# Designing a helical minibinder for a PemK/MazF family toxin

How does a small protein grip a surface made largely of loops and positively charged strands? Arginine and lysine side chains are flexible and well hydrated, and exposed backbone groups are already satisfied by water. A binder has to replace that water with suitable partners while burying whatever nonpolar surface is available.

The target posing this problem is a type II toxin-antitoxin system PemK/MazF family toxin from the SAR202 cluster.

Target sequence: MLFMTTINLHHDDIILVPFPLSAPSPTKRRPAVVVSSDHYNSSTGEIIIAPITSRGRALPRVGDYTLLDWQEEGLHTTATVRARFVTMRSSHVLKTLGKLSRRDSQGLGQWIRRVLEL

Starting minibinder, 68 residues: DEEDVDPYEYFHEKGKKAAKEFNKMFKKAVKRRAAAGKDDEEDDDEFHDKVFKKFMKKMKKKKKKKKQ

Structure prediction before any mutation:
Amino acid sequence: MLFMTTINLHHDDIILVPFPLSAPSPTKRRPAVVVSSDHYNSSTGEIIIAPITSRGRALPRVGDYTLLDWQEEGLHTTATVRARFVTMRSSHVLKTLGKLSRRDSQGLGQWIRRVLEL
Amino acid sequence: DEEDVDPYEYFHEKGKKAAKEFNKMFKKAVKRRAAAGKDDEEDDDEFHDKVFKKFMKKMKKKKKKKKQ
Repeated sequence: MLFMTTINLHHDDIILVPFPLSAPSPTKRRPAVVVSSDHYNSSTGEIIIAPITSRGRALPRVGDYTLLDWQEEGLHTTATVRARFVTMRSSHVLKTLGKLSRRDSQGLGQWIRRVLEL
Repeated sequence: DEEDVDPYEYFHEKGKKAAKEFNKMFKKAVKRRAAAGKDDEEDDDEFHDKVFKKFMKKMKKKKKKKKQ
């Protein structure tokens, strides 16, 4: 293992991942948020993520979560979290971009509960 | 200069000033696409990448002018 990246991945981290995740040679890199708990992440070597897209629409889609503090969180434009949860190996993370603000962490948590009927 | 630059790595390195410039351009592009009734024609990521390419061309011209 090369020590070229920080590998401490935590709940609420905003990360850069290869995209599409299933491709053998992905040509794109996209941000995502780690929604899985620290216990899950450390115990399995995997993370559960929700992808982040730049907000390319004037009106957001129903069911998307729009980040309030995207700039402090390490993003360069307004962005949304999509309810397309994916499990991936933590070793495939390319870089940490930032971490959710307190209010986005709370808002995303409420959003996940609504999306999953919890 | 940086033909295969990933947008998310670029702004992570360049910081808030570059990001603010891009966000201003991107918001305008989003409004223009919506006004033209074309919101559904492109994937959001593809649209973002098109705007980023335009931004990088603008920044390349700006860098060339500073050298002169």

All structures and binding outcomes here are computed predictions, with no experimental measurement behind them.

In the starting model, binder helix 1 lies against target Leu16, Arg29, Pro31, His76 and Leu97. Helix 2 runs from target His76 and Thr77 to the loop bearing Gly56 and Arg57, and helix 3 meets target Arg30 and Ser54. Each mutant is made from, and compared with, the working design, meaning the best sequence so far.

## E9Q+F22Q+D45Y

Binder Glu9 and Asp45 form salt bridges with target Arg29 and Arg30, respectively, while binder Phe22 rests on target His76 and Thr77. With all three replaced, predicted binding is much weaker, and the mutant has no reliable placement. Lost charge pairing and lost aromatic packing are both plausible causes.

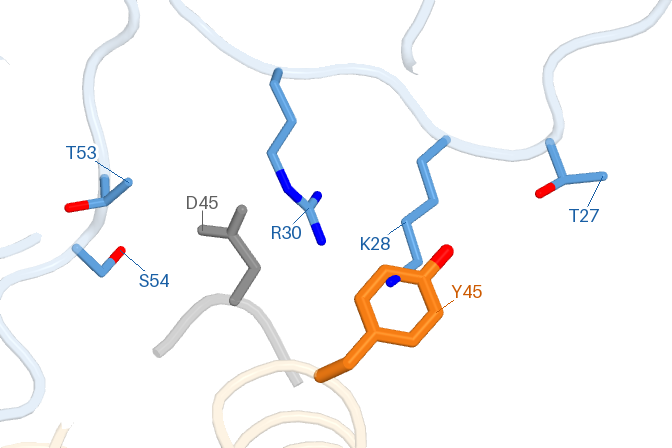
D45Y overlaid on the earlier pose near target Lys28, Arg30 and Thr53, with the old side chain gray, the new one orange and target residues blue. In every panel, a dashed line is a polar contact in that particular model; the text goes by what most predictions agree on, which may be fewer bonds.

## P7R+E9F+N23S

Binder Pro7 grazes target His76, Glu9 pairs with target Arg29, and Asn23 touches target Trp70 and hydrogen-bonds to Thr77 and the Thr78 backbone. Replacing them is predicted to weaken binding. The new contacts are uncertain, but removing an acid and adding an arginine may suit this basic surface poorly.

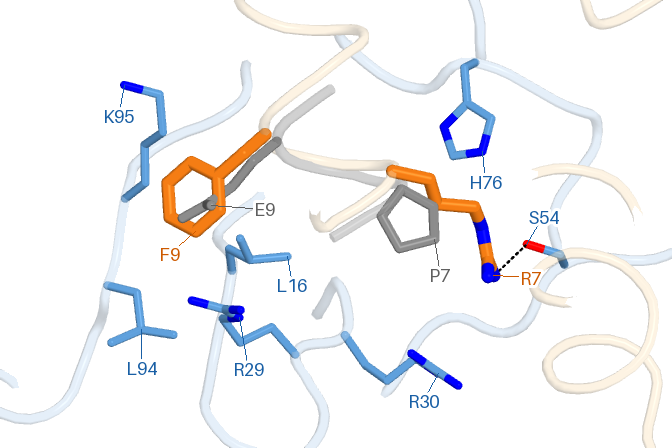
E9F and P7R with target Leu16, Arg29, His76 and Lys95.

## F11L+K27L

Leucine replaces binder Phe11, which lies against target His76, and Lys27, which only brushes target Thr78. Predicted affinity is essentially unchanged, and the mutant is not kept. Leu11 still meets target His76, suggesting that this contact needs no aromatic ring. Leu27 finds no lasting partner, and binder His12 loses its contact with target Lys95.

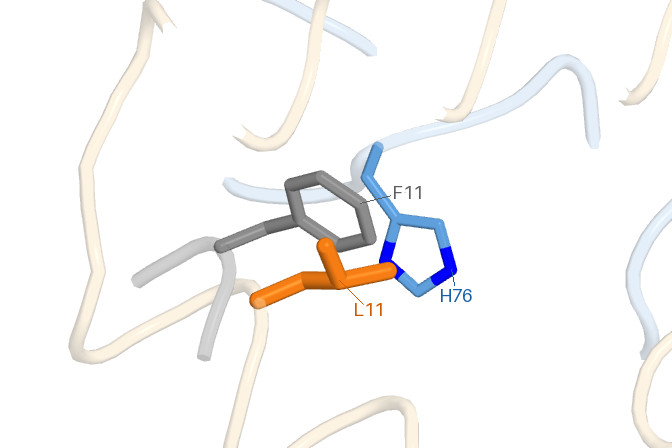
F11L beside target His76.

## K16P+E46P

Prolines replace binder Lys16 and Glu46, which make glancing contact with target Gln71 and Lys28, respectively. The pair is predicted to be harmless but is not carried forward. The Pro16 backbone hydrogen-bonds to target Gln71, while Pro46 has no persistent contact. Proline usually disrupts helices, so these positions may tolerate it because they lie near helix beginnings.

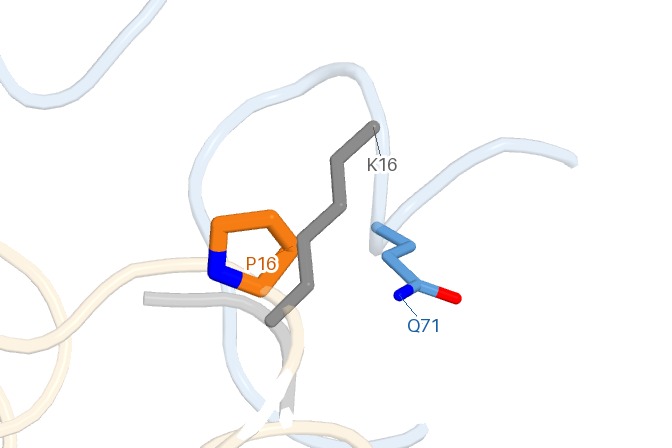
K16P beside target Gln71.

## A19V+H48T

Binder Ala19 sits against target His76, and binder His48 hydrogen-bonds to that same histidine while touching target Ser54. With valine and threonine in their places, predicted affinity decreases sharply. No dependable complex emerges. Threonine may be too short to preserve the hydrogen bond, and both new residues are β-branched, which helices tend to disfavor.

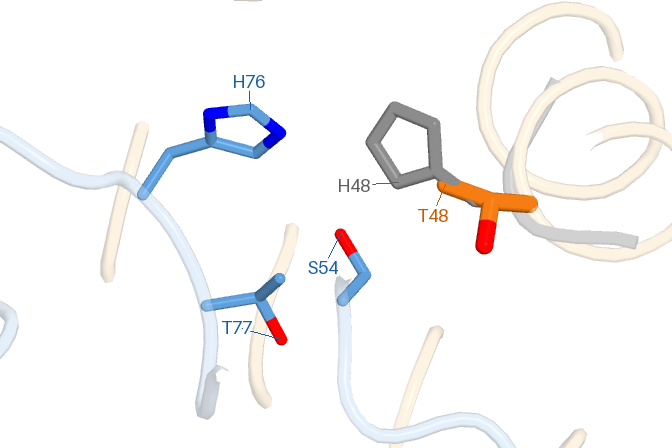
H48T overlaid on the earlier pose near target Ser54, His76 and Thr77.

## F11V+A19Q+F22Y

All three replaced binder residues touch target His76, and Phe22 also reaches target Thr77. Predicted binding is far weaker, with the binder's position unresolved. Reshaping several sides of the histidine's surroundings at once may spoil the fit, although no single replacement can be blamed.

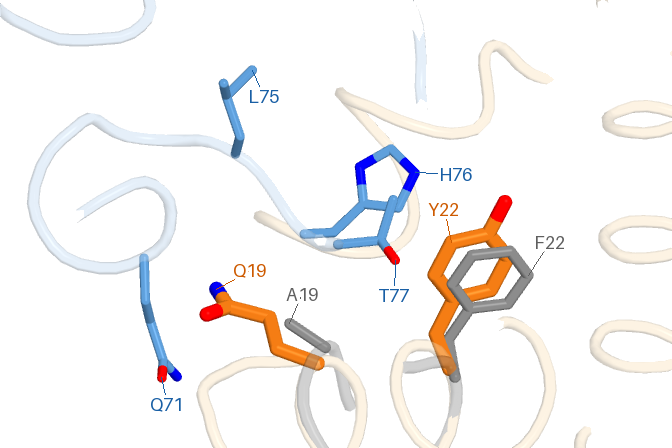
F22Y and A19Q overlaid on the earlier pose near target Gln71, His76 and Thr77.

## Y8S+E9R+D44L

Binder Tyr8 covers target Leu16, Pro31 and His76 and hydrogen-bonds to Ser54. Binder Glu9 pairs with target Arg29, and Asp44 skims the target loop around Gly56. These replacements are predicted to be very harmful, leaving no trustworthy arrangement. Serine probably cannot fill the tyrosine's space, and Arg9 would bring like charges together.

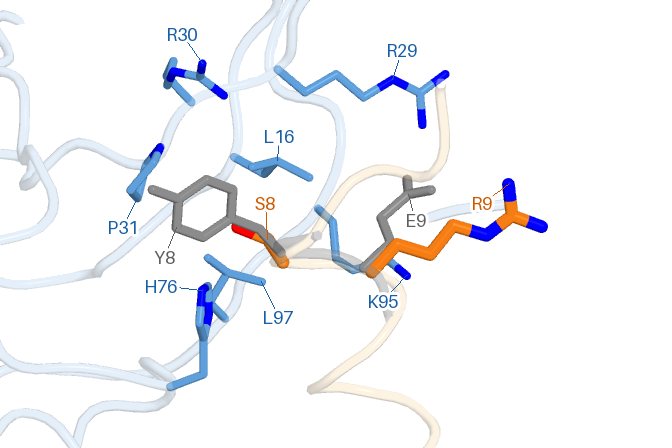
Y8S and E9R overlaid on the earlier pose near target Leu16, Arg29, Pro31 and His76.

## F22M+A34D+D45E

Binder Phe22 contacts target His76 and Thr77, Ala34 just reaches target Ala58, and Asp45 pairs with target Arg30. Predicted affinity decreases in the mutant, whose contacts cannot be assigned. Methionine stays hydrophobic and glutamate stays acidic, so side-chain shape may matter here, or the new charge at position 34 may be responsible.

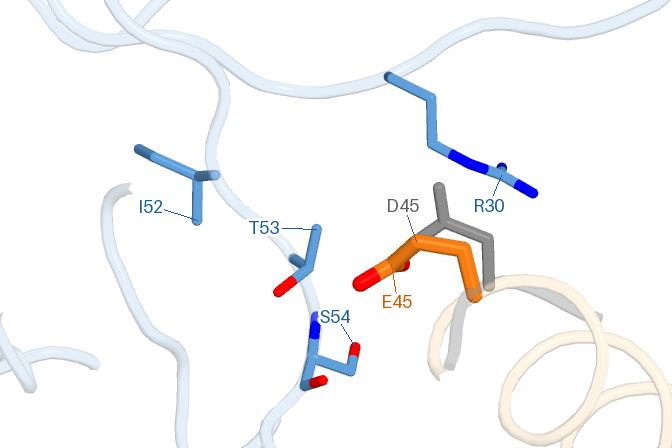
D45E overlaid on the earlier pose near target Arg30, Thr53 and Ser54.

## N23S+K27L

This mutant shortens binder Asn23, which hydrogen-bonds to target Thr77 and Thr78, and replaces the peripheral binder Lys27. Predicted binding is weaker, and the docking is uncertain. Since K27L was tolerated alongside F11L, suspicion falls on N23S, which may give up hydrogen bonds useful in this particular sequence.

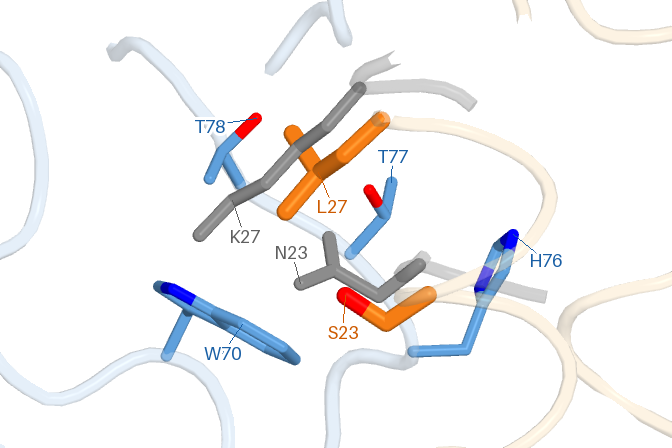
N23S and K27L with target Trp70, Thr77 and Thr78.

## V30I+R33H

Binder Val30 lies on target Gly56 and Arg57, and binder Arg33 hydrogen-bonds to the backbone of that glycine. The replacements leave predicted binding about the same and are not adopted. Ile30 keeps the valine's contacts, but His33 has no steady partner and binder Phe26 loses touch with target Ser54. The Arg33 hydrogen bond appears dispensable here.

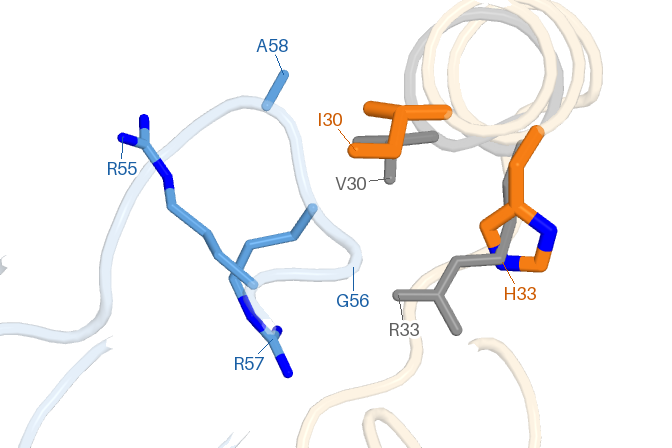
V30I and R33H along the target loop from Arg55 to Ala58.

## K27N+H48M

Binder Lys27 scarcely meets target Thr78, whereas His48 touches target Ser54 and hydrogen-bonds to His76. Replacing both is predicted to weaken binding greatly, and no credible placement remains. Methionine offers bulk without histidine's polar ring nitrogens. Together with A19V+H48T, this suggests that His48 matters, though neither mutant isolates it.

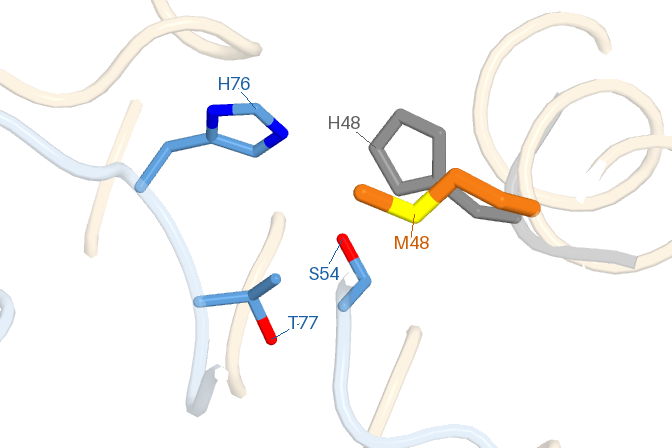
H48M overlaid on the earlier pose near target Ser54, His76 and Thr77.

## V30S+D40W

Target Arg57 is held by binder Val30 through packing and by binder Asp40 through a salt bridge. With serine and tryptophan substituted, predicted affinity decreases steeply. The model cannot settle on a complex, perhaps because the arginine loses both a nonpolar neighbor and a countercharge.

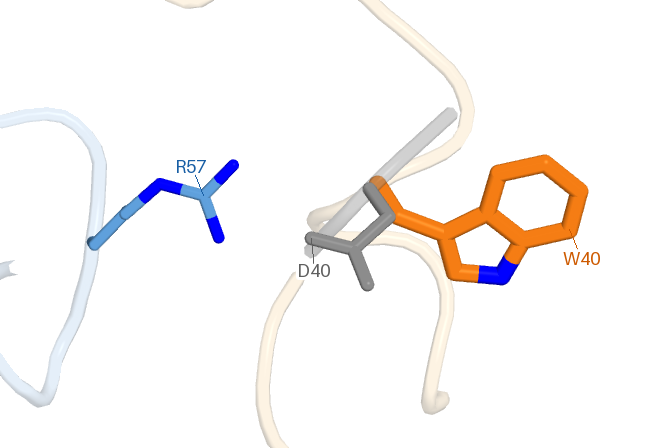
D40W overlaid on the earlier pose beside target Arg57.

## F11I+R33Y

Isoleucine replaces binder Phe11, next to target His76, and tyrosine replaces Arg33, which bonds to the target's Gly56 backbone. The combination is predicted to be harmful, with no reliable contacts to explain why. Both positions have tolerated other replacements, so isoleucine's branching or tyrosine's bulk may be the difficulty.

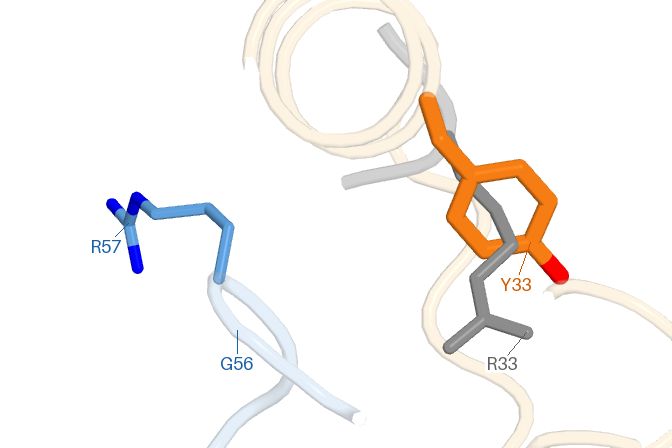
R33Y beside target Gly56 and Arg57.

## A34V+D39E

The working design is still the starting sequence, in which Ala34 only brushes target Ala58 and Asp39 grazes target Arg57 and Ala58. Enlarging both binder residues is predicted to strengthen binding greatly, and this mutant becomes the working design.

Val34 now presses against target Ala58. Glu39 lies along target Arg57, bonds to it through its own backbone, and also hydrogen-bonds to the backbone of target Ala58. Elsewhere, binder Asp44 settles onto target Gly56 and Asp49 gains a salt bridge with target Lys28. A little extra reach, with chemical character preserved, seems to close gaps around the loop. The two replacements share the credit.

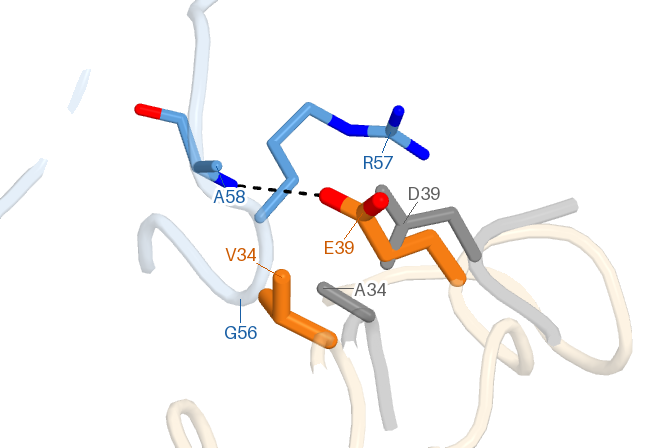
D39E and A34V with target Gly56, Arg57 and Ala58.

## F22Q+D44N

Binder Phe22 rests on target His76 and Thr77. Binder Asp44 now hydrogen-bonds to the target's Gly56 backbone and forms salt bridges with Arg57 and Arg61. With amides at both positions, predicted binding is much weaker and the geometry becomes unreliable. Asparagine cannot form salt bridges, and glutamine lacks a broad nonpolar face, so either loss could contribute.

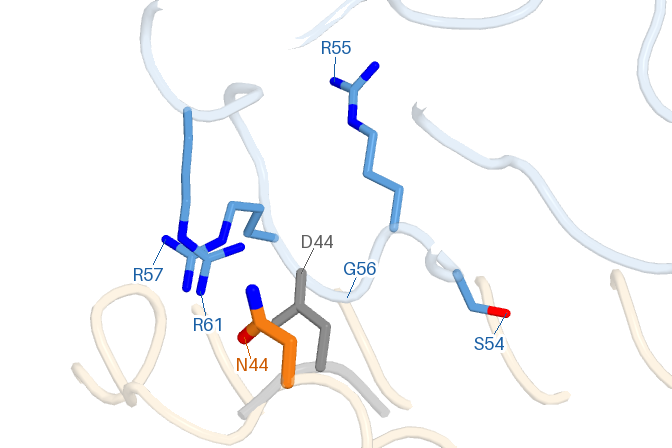
D44N overlaid on the earlier pose near target Gly56, Arg57 and Arg61.

## F11L+A19R

Binder Phe11 and Ala19 both border target His76. With leucine and arginine there, predicted affinity increases, and both replacements join the working design.

The new side chains still touch that histidine, while nearby contacts shift. Binder Asp6 bonds to the target's Arg29 backbone, Tyr8 reaches target Arg30, and Glu13 pairs with target Lys95. Binder Glu9, His12 and Asn23 lose their packing against target Leu16, Lys95 and Trp70, respectively. F11L made no evident difference alongside K27L, so Arg19 or the combination may drive the gain.

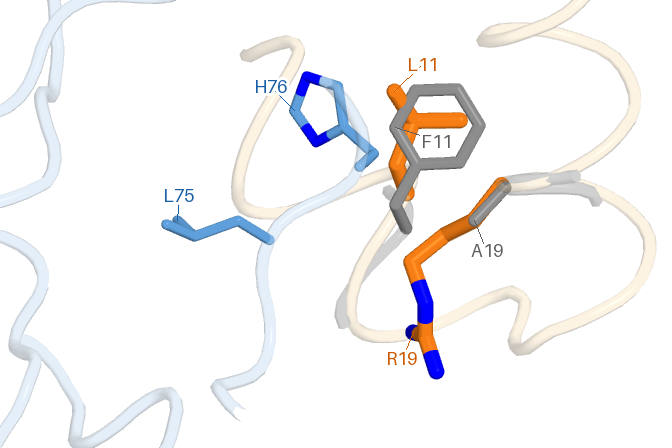
A19R and F11L beside target Leu75 and His76.

## F26M+E39R+D45V

Binder Phe26 spans target Arg55, Gly56 and Thr77, Glu39 holds target Arg57 and Ala58, and Asp45 pairs with target Arg30. Replacing them is predicted to be severely harmful, and the binder has no well-defined position. Removing two acids and placing an arginine beside target Arg57 probably undermines charge complementarity, and losing the ring may add to the cost.

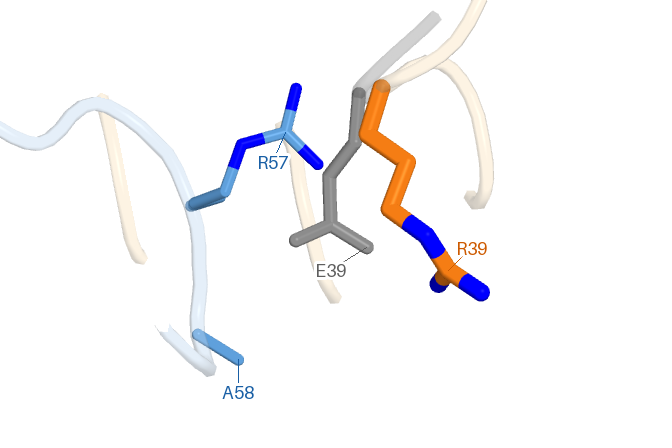
E39R overlaid on the earlier pose near target Arg57 and Ala58.

## D6N+N23S+K27E

Binder Asp6 touches target Arg29 and bonds to its backbone. Binder Asn23 by now only skims target Trp70 and the His76 loop, and binder Lys27 has no steady partner. Predicted binding is stronger for this mutant, which becomes the working design.

Asn6 preserves the aspartate's contacts, and Ser23 meets target Trp70. Binder Asp4 adds a backbone hydrogen bond to target Arg29, and Glu9 packs against target Leu16 and Arg29. In exchange, target Arg30 loses its contact with binder Tyr8 and its salt bridge with Asp45, and target Lys95 loses its salt bridge with binder Glu9.

N23S appeared in two mutants with weaker predicted binding, but it may cost little now that the asparagine's hydrogen bonds are already gone. Glu27 makes no lasting contact, though it could help through longer-range attraction to the basic site.

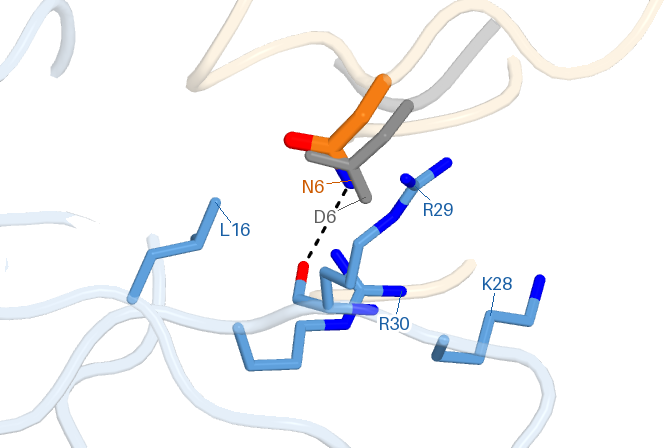
D6N with target Leu16, Lys28, Arg29 and Arg30.

## The resulting design

The best design carries D6N+F11L+A19R+N23S+K27E+A34V+D39E. Its predicted binding is much stronger than that of the starting sequence, and its interface is modelled with confidence.

Final sequence: DEEDVNPYEYLHEKGKKARKEFSKMFEKAVKRRVAAGKEDEEDDDEFHDKVFKKFMKKMKKKKKKKKQ

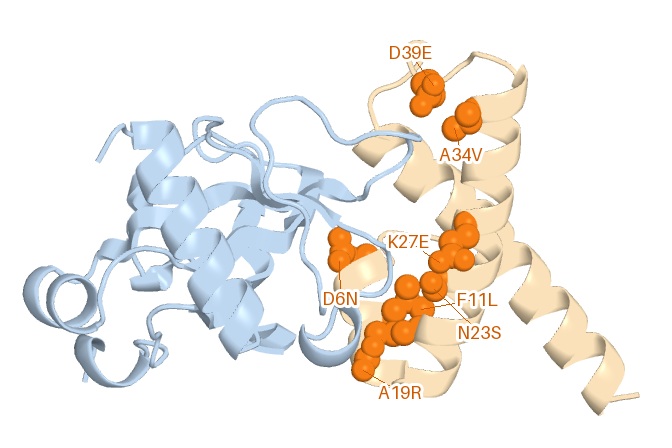
The final complex, with the target pale blue, the binder pale orange and side chains that differ from the start shown as orange spheres.

## What this target wants from a binder

The predictions favor enclosing target His76, here with binder Tyr8, Leu11, Arg19, Phe22 and His48. They support keeping aromatic rings at binder positions 8, 22 and 26 and a hydrogen-bonding histidine at 48. Position 11 accepts leucine or phenylalanine, and position 19 accommodates a long arginine. Because every mutant combines replacements, these individual preferences remain inferences.

Around the target loop from Gly56 to Ala58, the favored binder has compact hydrophobic side chains at 30 and 34, glutamate at 39, and aspartates at 40 and 44 to pair with target Arg57. Acids at binder positions 9, 45 and 49 face the target's basic stretch from Lys28 to Arg30, while neutral asparagine suffices for the backbone contact made by position 6.

The predictions disfavor stripping away those acids, placing arginine at binder positions 9 or 39, and trading the central rings for smaller or more flexible side chains. They favor preserving the core while modestly extending residues that almost reach the target.